The target is a BrnT family toxin: MKFEWDAGKSVSNQEKHGIDFETAQRLWRDESRIEIQAPYPVEDRWILLGRLHGKIWAMVYTMRGDSVRIISVRRARKREVELYEG

The starting design is a 91-residue minibinder: QSFLDALMRSLENPAVRRMWKRVLRVVKRLHEDLGGRVVVILGYTPDGLRVRVFLEKNEEHQIEITIKVGAPREAYEAMYERFKRELRALQ

This is the structural model for those sequences.
Amino acid sequence: MKFEWDAGKSVSNQEKHGIDFETAQRLWRDESRIEIQAPYPVEDRWILLGRLHGKIWAMVYTMRGDSVRIISVRRARKREVELYEG
Amino acid sequence: QSFLDALMRSLENPAVRRMWKRVLRVVKRLHEDLGGRVVVILGYTPDGLRVRVFLEKNEEHQIEITIKVGAPREAYEAMYERFKRELRALQ
Repeated sequence: MKFEWDAGKSVSNQEKHGIDFETAQRLWRDESRIEIQAPYPVEDRWILLGRLHGKIWAMVYTMRGDSVRIISVRRARKREVELYEG
Repeated sequence: QSFLDALMRSLENPAVRRMWKRVLRVVKRLHEDLGGRVVVILGYTPDGLRVRVFLEKNEEHQIEITIKVGAPREAYEAMYERFKRELRALQ
């Protein structure tokens, strides 16, 4: 899996949400992760719900060819955690 | 993000919430039974969930089933069994 991102956004994401995008790549190692594709007209947008270091995260990403472009990552909210845990 | 907010709002409908829970239970069973190489992609639509599965190393061969809101429990078991059977045949 190839990843890309805006470096400035990765720095601000660390400051705001406590995770940078280099670390957030590890969310794809969560075998229980949930990947949700948005419907038209935003079908190029995806949500990942995944666990990393004992916490559940919500990531917004897009596909750029065969690369994942990470847009933002934050702690999952209560209902998002409930969706992940089932 | 407006898509995620809309999705969370839809879960206020108990039938939609039941559908999500049952689909996600199938996803967990697949991961437990076939290991971590199964990729599951969910597409939410107004009348159901589009569930697409494939093996990570064989992504060209995908199986897709749509589960409708209000589908009976038997539909989820049938979906699980079909995914399991077809994915094992690709190994």

The site includes a target strand and loop running from Ile34 to Pro39, nearby Ile47, and a helix bearing Arg79, Glu80 and Leu83. The binder lays two helices against this surface and pairs its first strand with the target's. All structures and binding effects here are predicted by computation, not measured. Each variant edits the best binder so far, called the parent sequence.

Q: What happens when Leu24, in the binder's second helix, changes to Ile?

A: The modelled interaction gets stronger, and Ile24 is kept. The side chain stays against target Ile34 and exchanges Leu83 for Gly86, while binder Lys28 gains a hydrogen bond to the target's Tyr84 backbone. Branching nearer the backbone may seat this helix better.

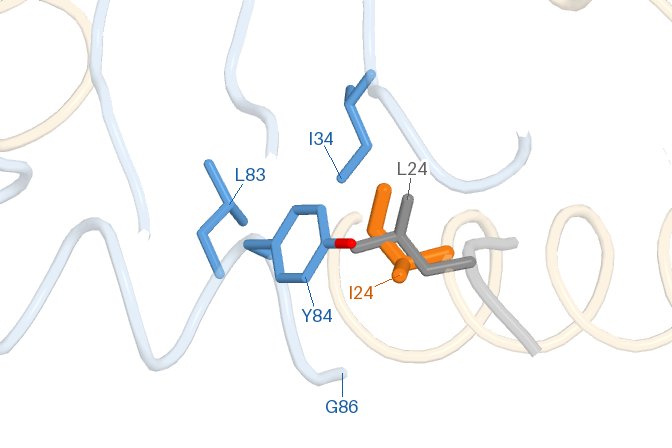
Leu24 to Ile, with the old side chain gray, the new one orange, and target Ile34, Leu83, Tyr84 and Gly86 blue. Throughout, dashed lines are the polar contacts of just the one model drawn; the text goes by what most predictions agree on, which may be fewer bonds.

Q: How does Tyr44 to Pro, in the first strand, fare?

A: It is predicted to stabilize the complex greatly and joins the parent sequence. Tyrosine only grazes target Gln37 and Pro39, whereas proline rests on Ile36. Its compact ring may also hold the backbone in a shape suited to strand pairing.

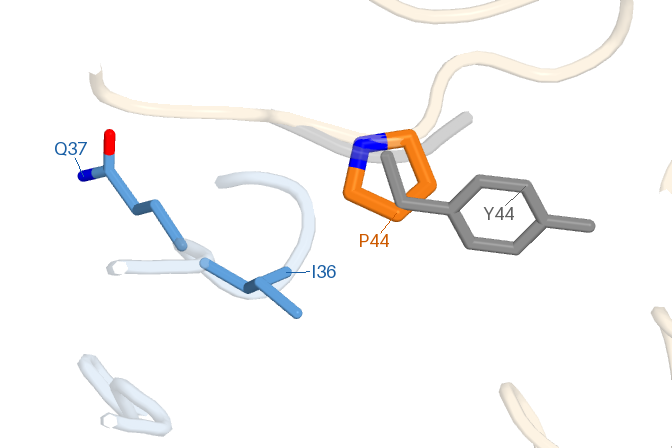
Tyr44 to Pro, beside target Ile36 and Gln37.

Q: What follows from Phe3 to Val in the first helix, with Ile41 to Ser in the first strand?

A: The modelled interaction weakens, so neither is kept. Valine reaches target Arg45 and Val60 but gives up Ile36, Gln37 and Pro39, and serine loses most of isoleucine's contact with target Trp46. Both remove nonpolar surface, so either could be responsible.

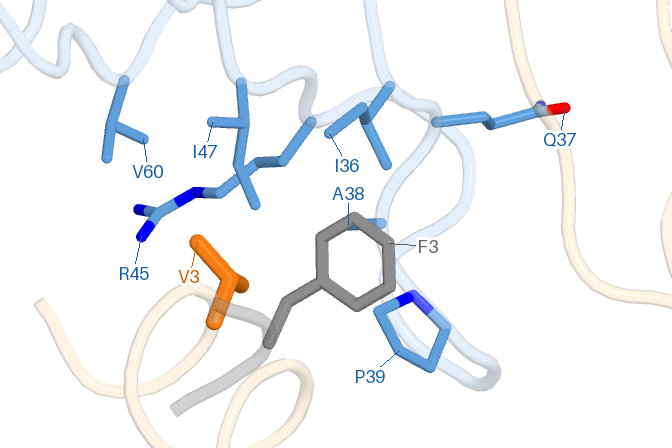
Phe3 to Val, among target Ile36, Pro39, Arg45, Ile47 and Val60.

Q: Does Ile24 to Val make a difference?

A: The modelled interaction is about the same, and Ile24 stays. Valine meets the same target residues, Ile34 and Gly86, suggesting that isoleucine's extra carbon matters little.

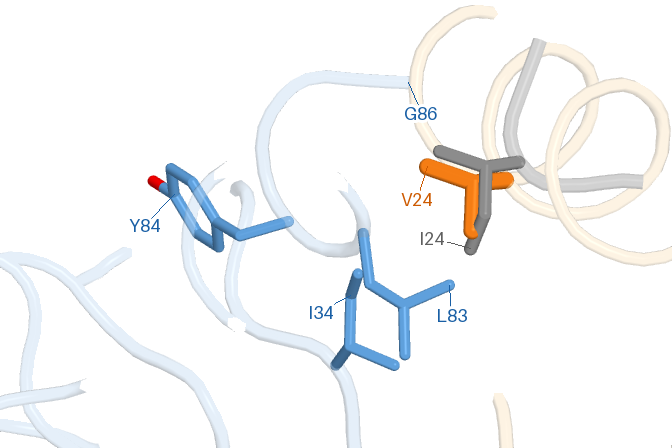
Ile24 to Val, near target Ile34 and Gly86.

Q: What about Lys28 to Asp in the second helix, with Gly43 to Tyr in the first strand?

A: The pair is predicted to destabilize the complex severely and is dropped. Tyrosine hydrogen-bonds to target Gln37, but aspartate loses lysine's contacts with target Tyr84 and Glu85. A negative charge may be unwelcome near Glu85, though this variant cannot separate the edits.

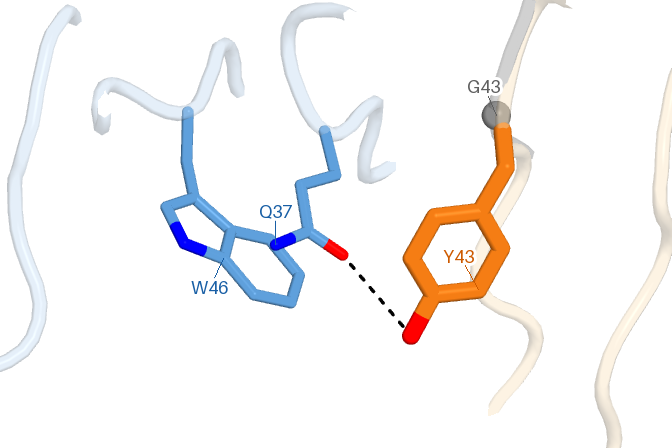
Gly43 to Tyr, beside target Gln37 and Trp46.

Q: How does the complex respond to Lys21 to Thr, in the second helix?

A: Its predicted stability hardly moves, and Lys21 stays. Either side chain only brushes target Gly86, as fits a position at the rim of the interface.

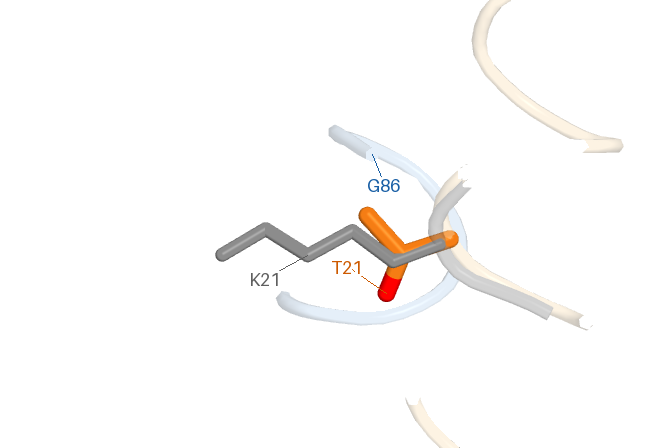
Lys21 to Thr, near target Gly86.

Q: What comes of Gly43 to Gln together with Glu56 to Pro, in a binder loop?

A: The modelled interaction strengthens, and both are carried forward. Glutamine lies against target Gln37 and hydrogen-bonds to the Ala38 backbone, where glycine offers almost no contact. Proline meets target Glu31, which glutamate does not steadily touch and may repel. Either edit could supply the gain.

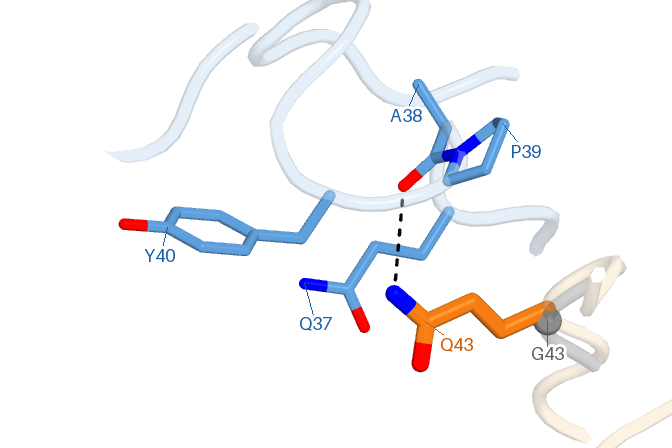
Gly43 to Gln, alongside target Gln37, Ala38, Pro39 and Tyr40.

Q: What is the effect of Phe3 to Leu with Pro56 to Ala?

A: Predicted stability is essentially level, so the parent sequence stands. Leucine has a shorter reach than phenylalanine but holds on to target Ala38 and Ile47, and alanine still touches target Glu31. These nonpolar replacements apparently preserve enough of the fit.

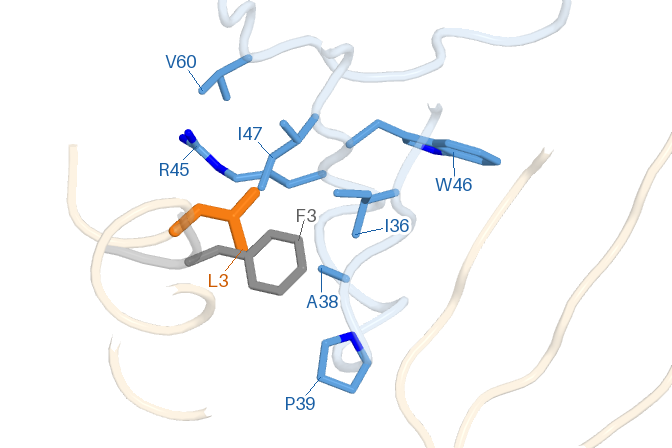
Phe3 to Leu, among target Ile36, Ala38, Arg45 and Ile47.

Q: And Pro56 to Asn on its own?

A: This edit is predicted to destabilize the complex, and Pro56 stays. Asparagine has no lasting contact with target Glu31, and binder Val40 and Ile41 lose their packing against target Ile34 and Glu35. A small nonpolar residue here may help seat the neighbouring strand.

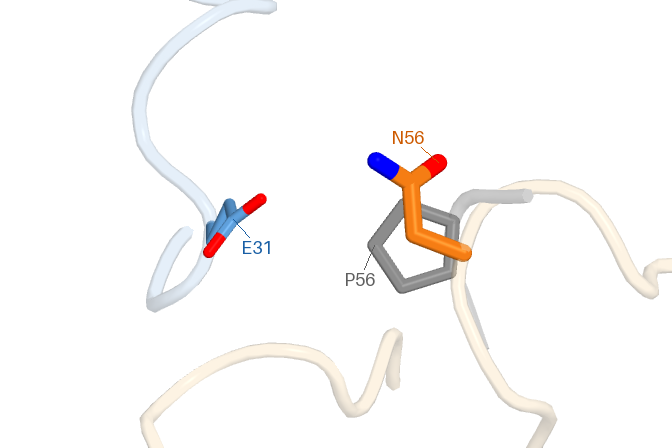
Pro56 to Asn, beside target Glu31.

Q: What does Leu11 to Ala do in the first helix?

A: The modelled interaction gets weaker, and the edit is set aside. Leucine only skims target Arg79 and Leu83, so losing that contact explains little. The effect may be indirect, since the salt bridge from binder Asp5 to target Arg77 also disappears.

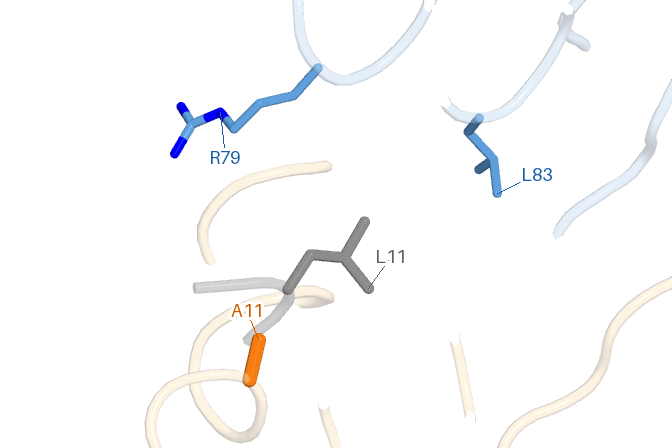
Leu11 to Ala, near target Arg79 and Leu83.

Q: How does a variant with Lys28 to Met and Pro44 to Ile compare?

A: Its modelled interaction is far weaker, and neither edit is kept. Methionine lies against target Glu85 and Gly86, and isoleucine, like proline in the parent sequence, touches target Pro39. However, binder Gln43 loses its hydrogen bond to target Ala38. Removing proline's rigidity or lysine's charge could be the cause.

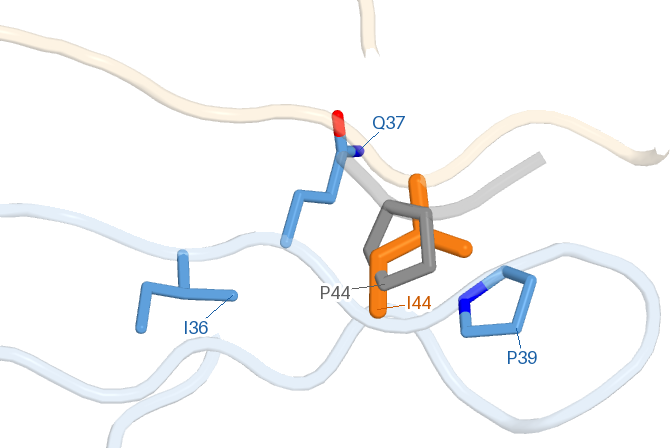
Pro44 to Ile, beside target Ile36, Gln37 and Pro39.

Q: What results from Leu4 to Arg in the first helix, with Ile24 to Lys?

A: Together they are predicted to destabilize the complex, so both are dropped. Arginine forms a salt bridge with target Glu80 but approaches the positive Arg74 and Arg77. Lysine hydrogen-bonds to the target's Tyr84 backbone but brings charge beside nonpolar Ile34. These costs may outweigh the new polar contacts.

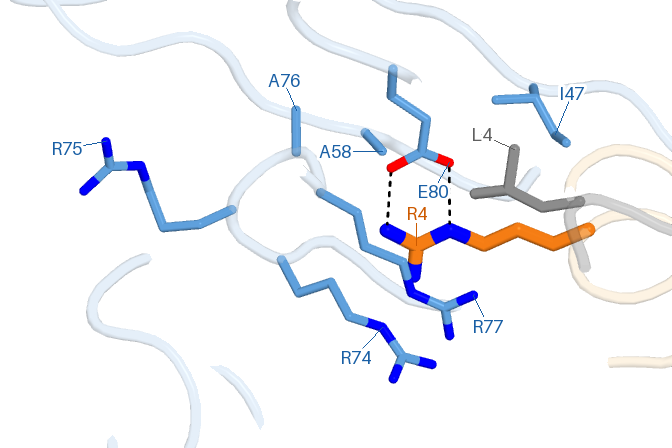
Leu4 to Arg, among target Ile47, Arg74, Arg77 and Glu80.

Q: What happens with Pro44 to Lys?

A: The modelled interaction weakens sharply, and Pro44 stays. Lysine still touches target Pro39, and its backbone hydrogen-bonds to Gln37, but the binder shifts position, taking its Phe3 off target Gln37, Ala38 and Pro39. This suggests that proline helps set the docking geometry.

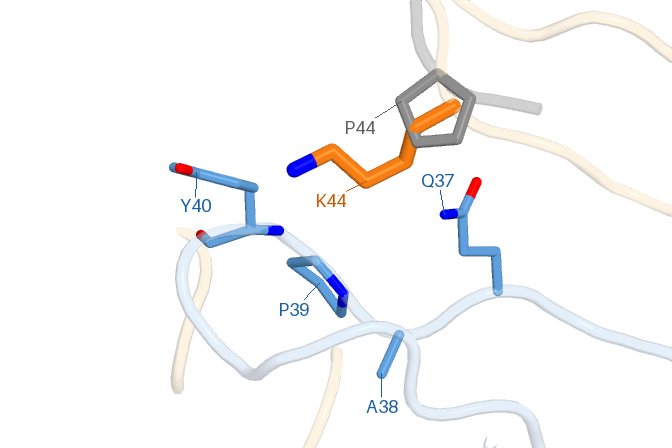
Pro44 to Lys near target Gln37, Ala38, Pro39 and Tyr40, with the old binder laid onto the new pose.

Q: How does Leu4 to Phe fare?

A: The modelled interaction is little changed, and Leu4 stays. The ring keeps target Ile47 and Glu80 and adds Ala58 and Arg74. Binder Asp5 loses its salt bridge to target Arg77, perhaps offsetting the extra packing.

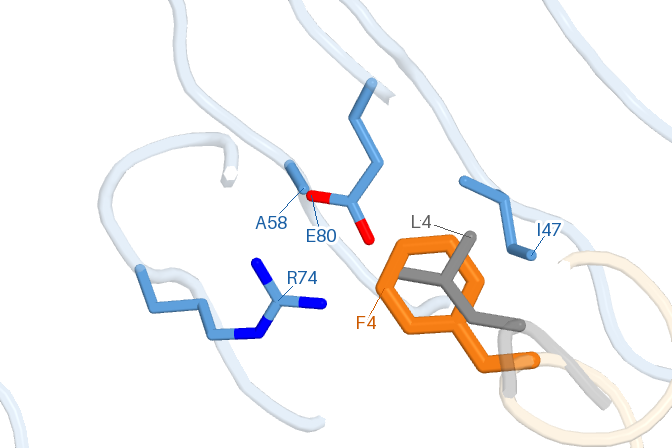
Leu4 to Phe, among target Ile47, Ala58, Arg74 and Glu80.

Q: What follows from Gln1 to Met at the binder's tip, with Met8 to Trp in the first helix?

A: The pair is predicted to stabilize the complex and enters the parent sequence. Tryptophan keeps the packing against target Arg79 and Glu80, extends to Leu83 and hydrogen-bonds to Glu80, though a backbone hydrogen bond to Arg79 goes. Binder Met1 has no steady partner, making Trp8 the likelier contributor, but neither edit is tested alone.

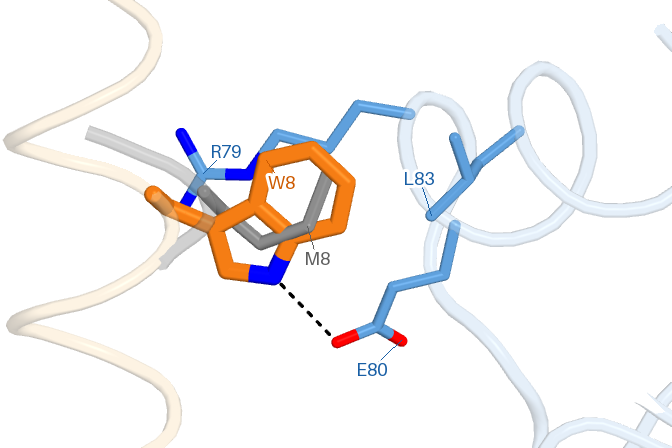
Met8 to Trp, beside target Arg79, Glu80 and Leu83.

Q: What about Met1 to Glu with Leu7 to Tyr, the latter in the first helix?

A: Predicted stability stays about the same, and neither is adopted. Position 1 still lacks a target partner. Tyrosine retains target Ile36, adds Ile47 and hydrogen-bonds to Glu80, but binder Trp8 loses its own bond to Glu80 and some packing, so the changes may cancel.

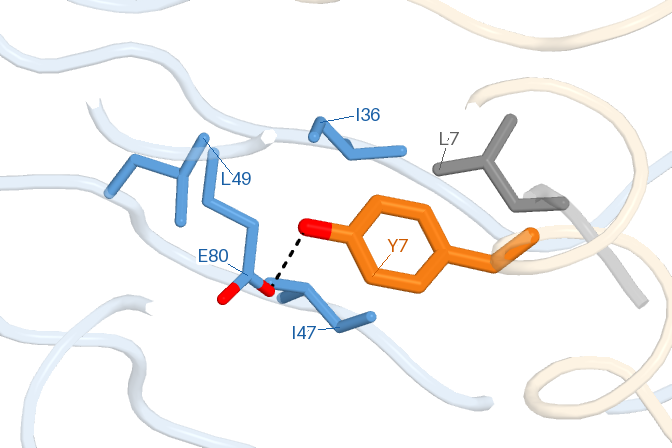
Leu7 to Tyr, among target Ile36, Ile47, Leu49 and Glu80.

The best design overall carries Met1, Trp8, Ile24, Gln43, Pro44 and Pro56, and its modelled interaction is far stronger than the starting design's: MSFLDALWRSLENPAVRRMWKRVIRVVKRLHEDLGGRVVVILQPTPDGLRVRVFLPKNEEHQIEITIKVGAPREAYEAMYERFKRELRALQ

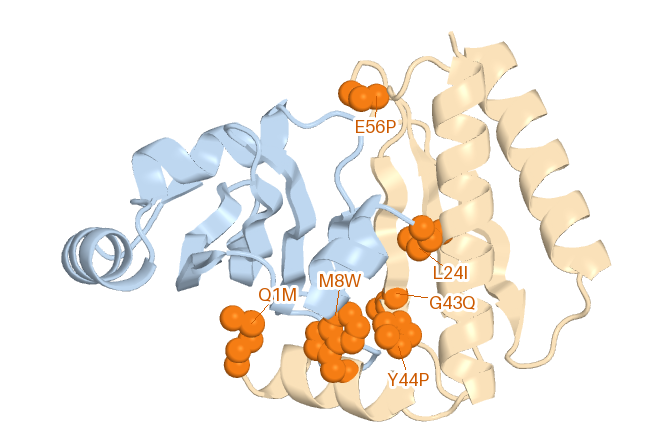
The whole final complex, with the target pale blue, the binder pale orange, and side chains that differ from the start as orange spheres.

Against this target, the predictions favor a binder strand that pairs with the backbone of target Glu35 and Gln37 and carries Pro44, the clearest single preference. Binder Gln43 and Pro56 are favored as a pair, providing a hydrogen bond to target Ala38 and a compact contact with Glu31.

On the binder's helices, they favor sizeable nonpolar residues at 3 and 4 over target Ile47, leucine at 11, and isoleucine or valine at 24. Trp8 appears to suit the target helix, Lys28 sits by target Tyr84 and Glu85, and Trp20, never varied, covers target Ile36 and Leu83. The predictions argue against tyrosine or lysine at binder position 44, asparagine at 56 and alanine at 11. Less certainly, because these edits come in pairs, they also disfavor small residues at 3 and 41, positive charges at 4 and 24, and replacing Lys28.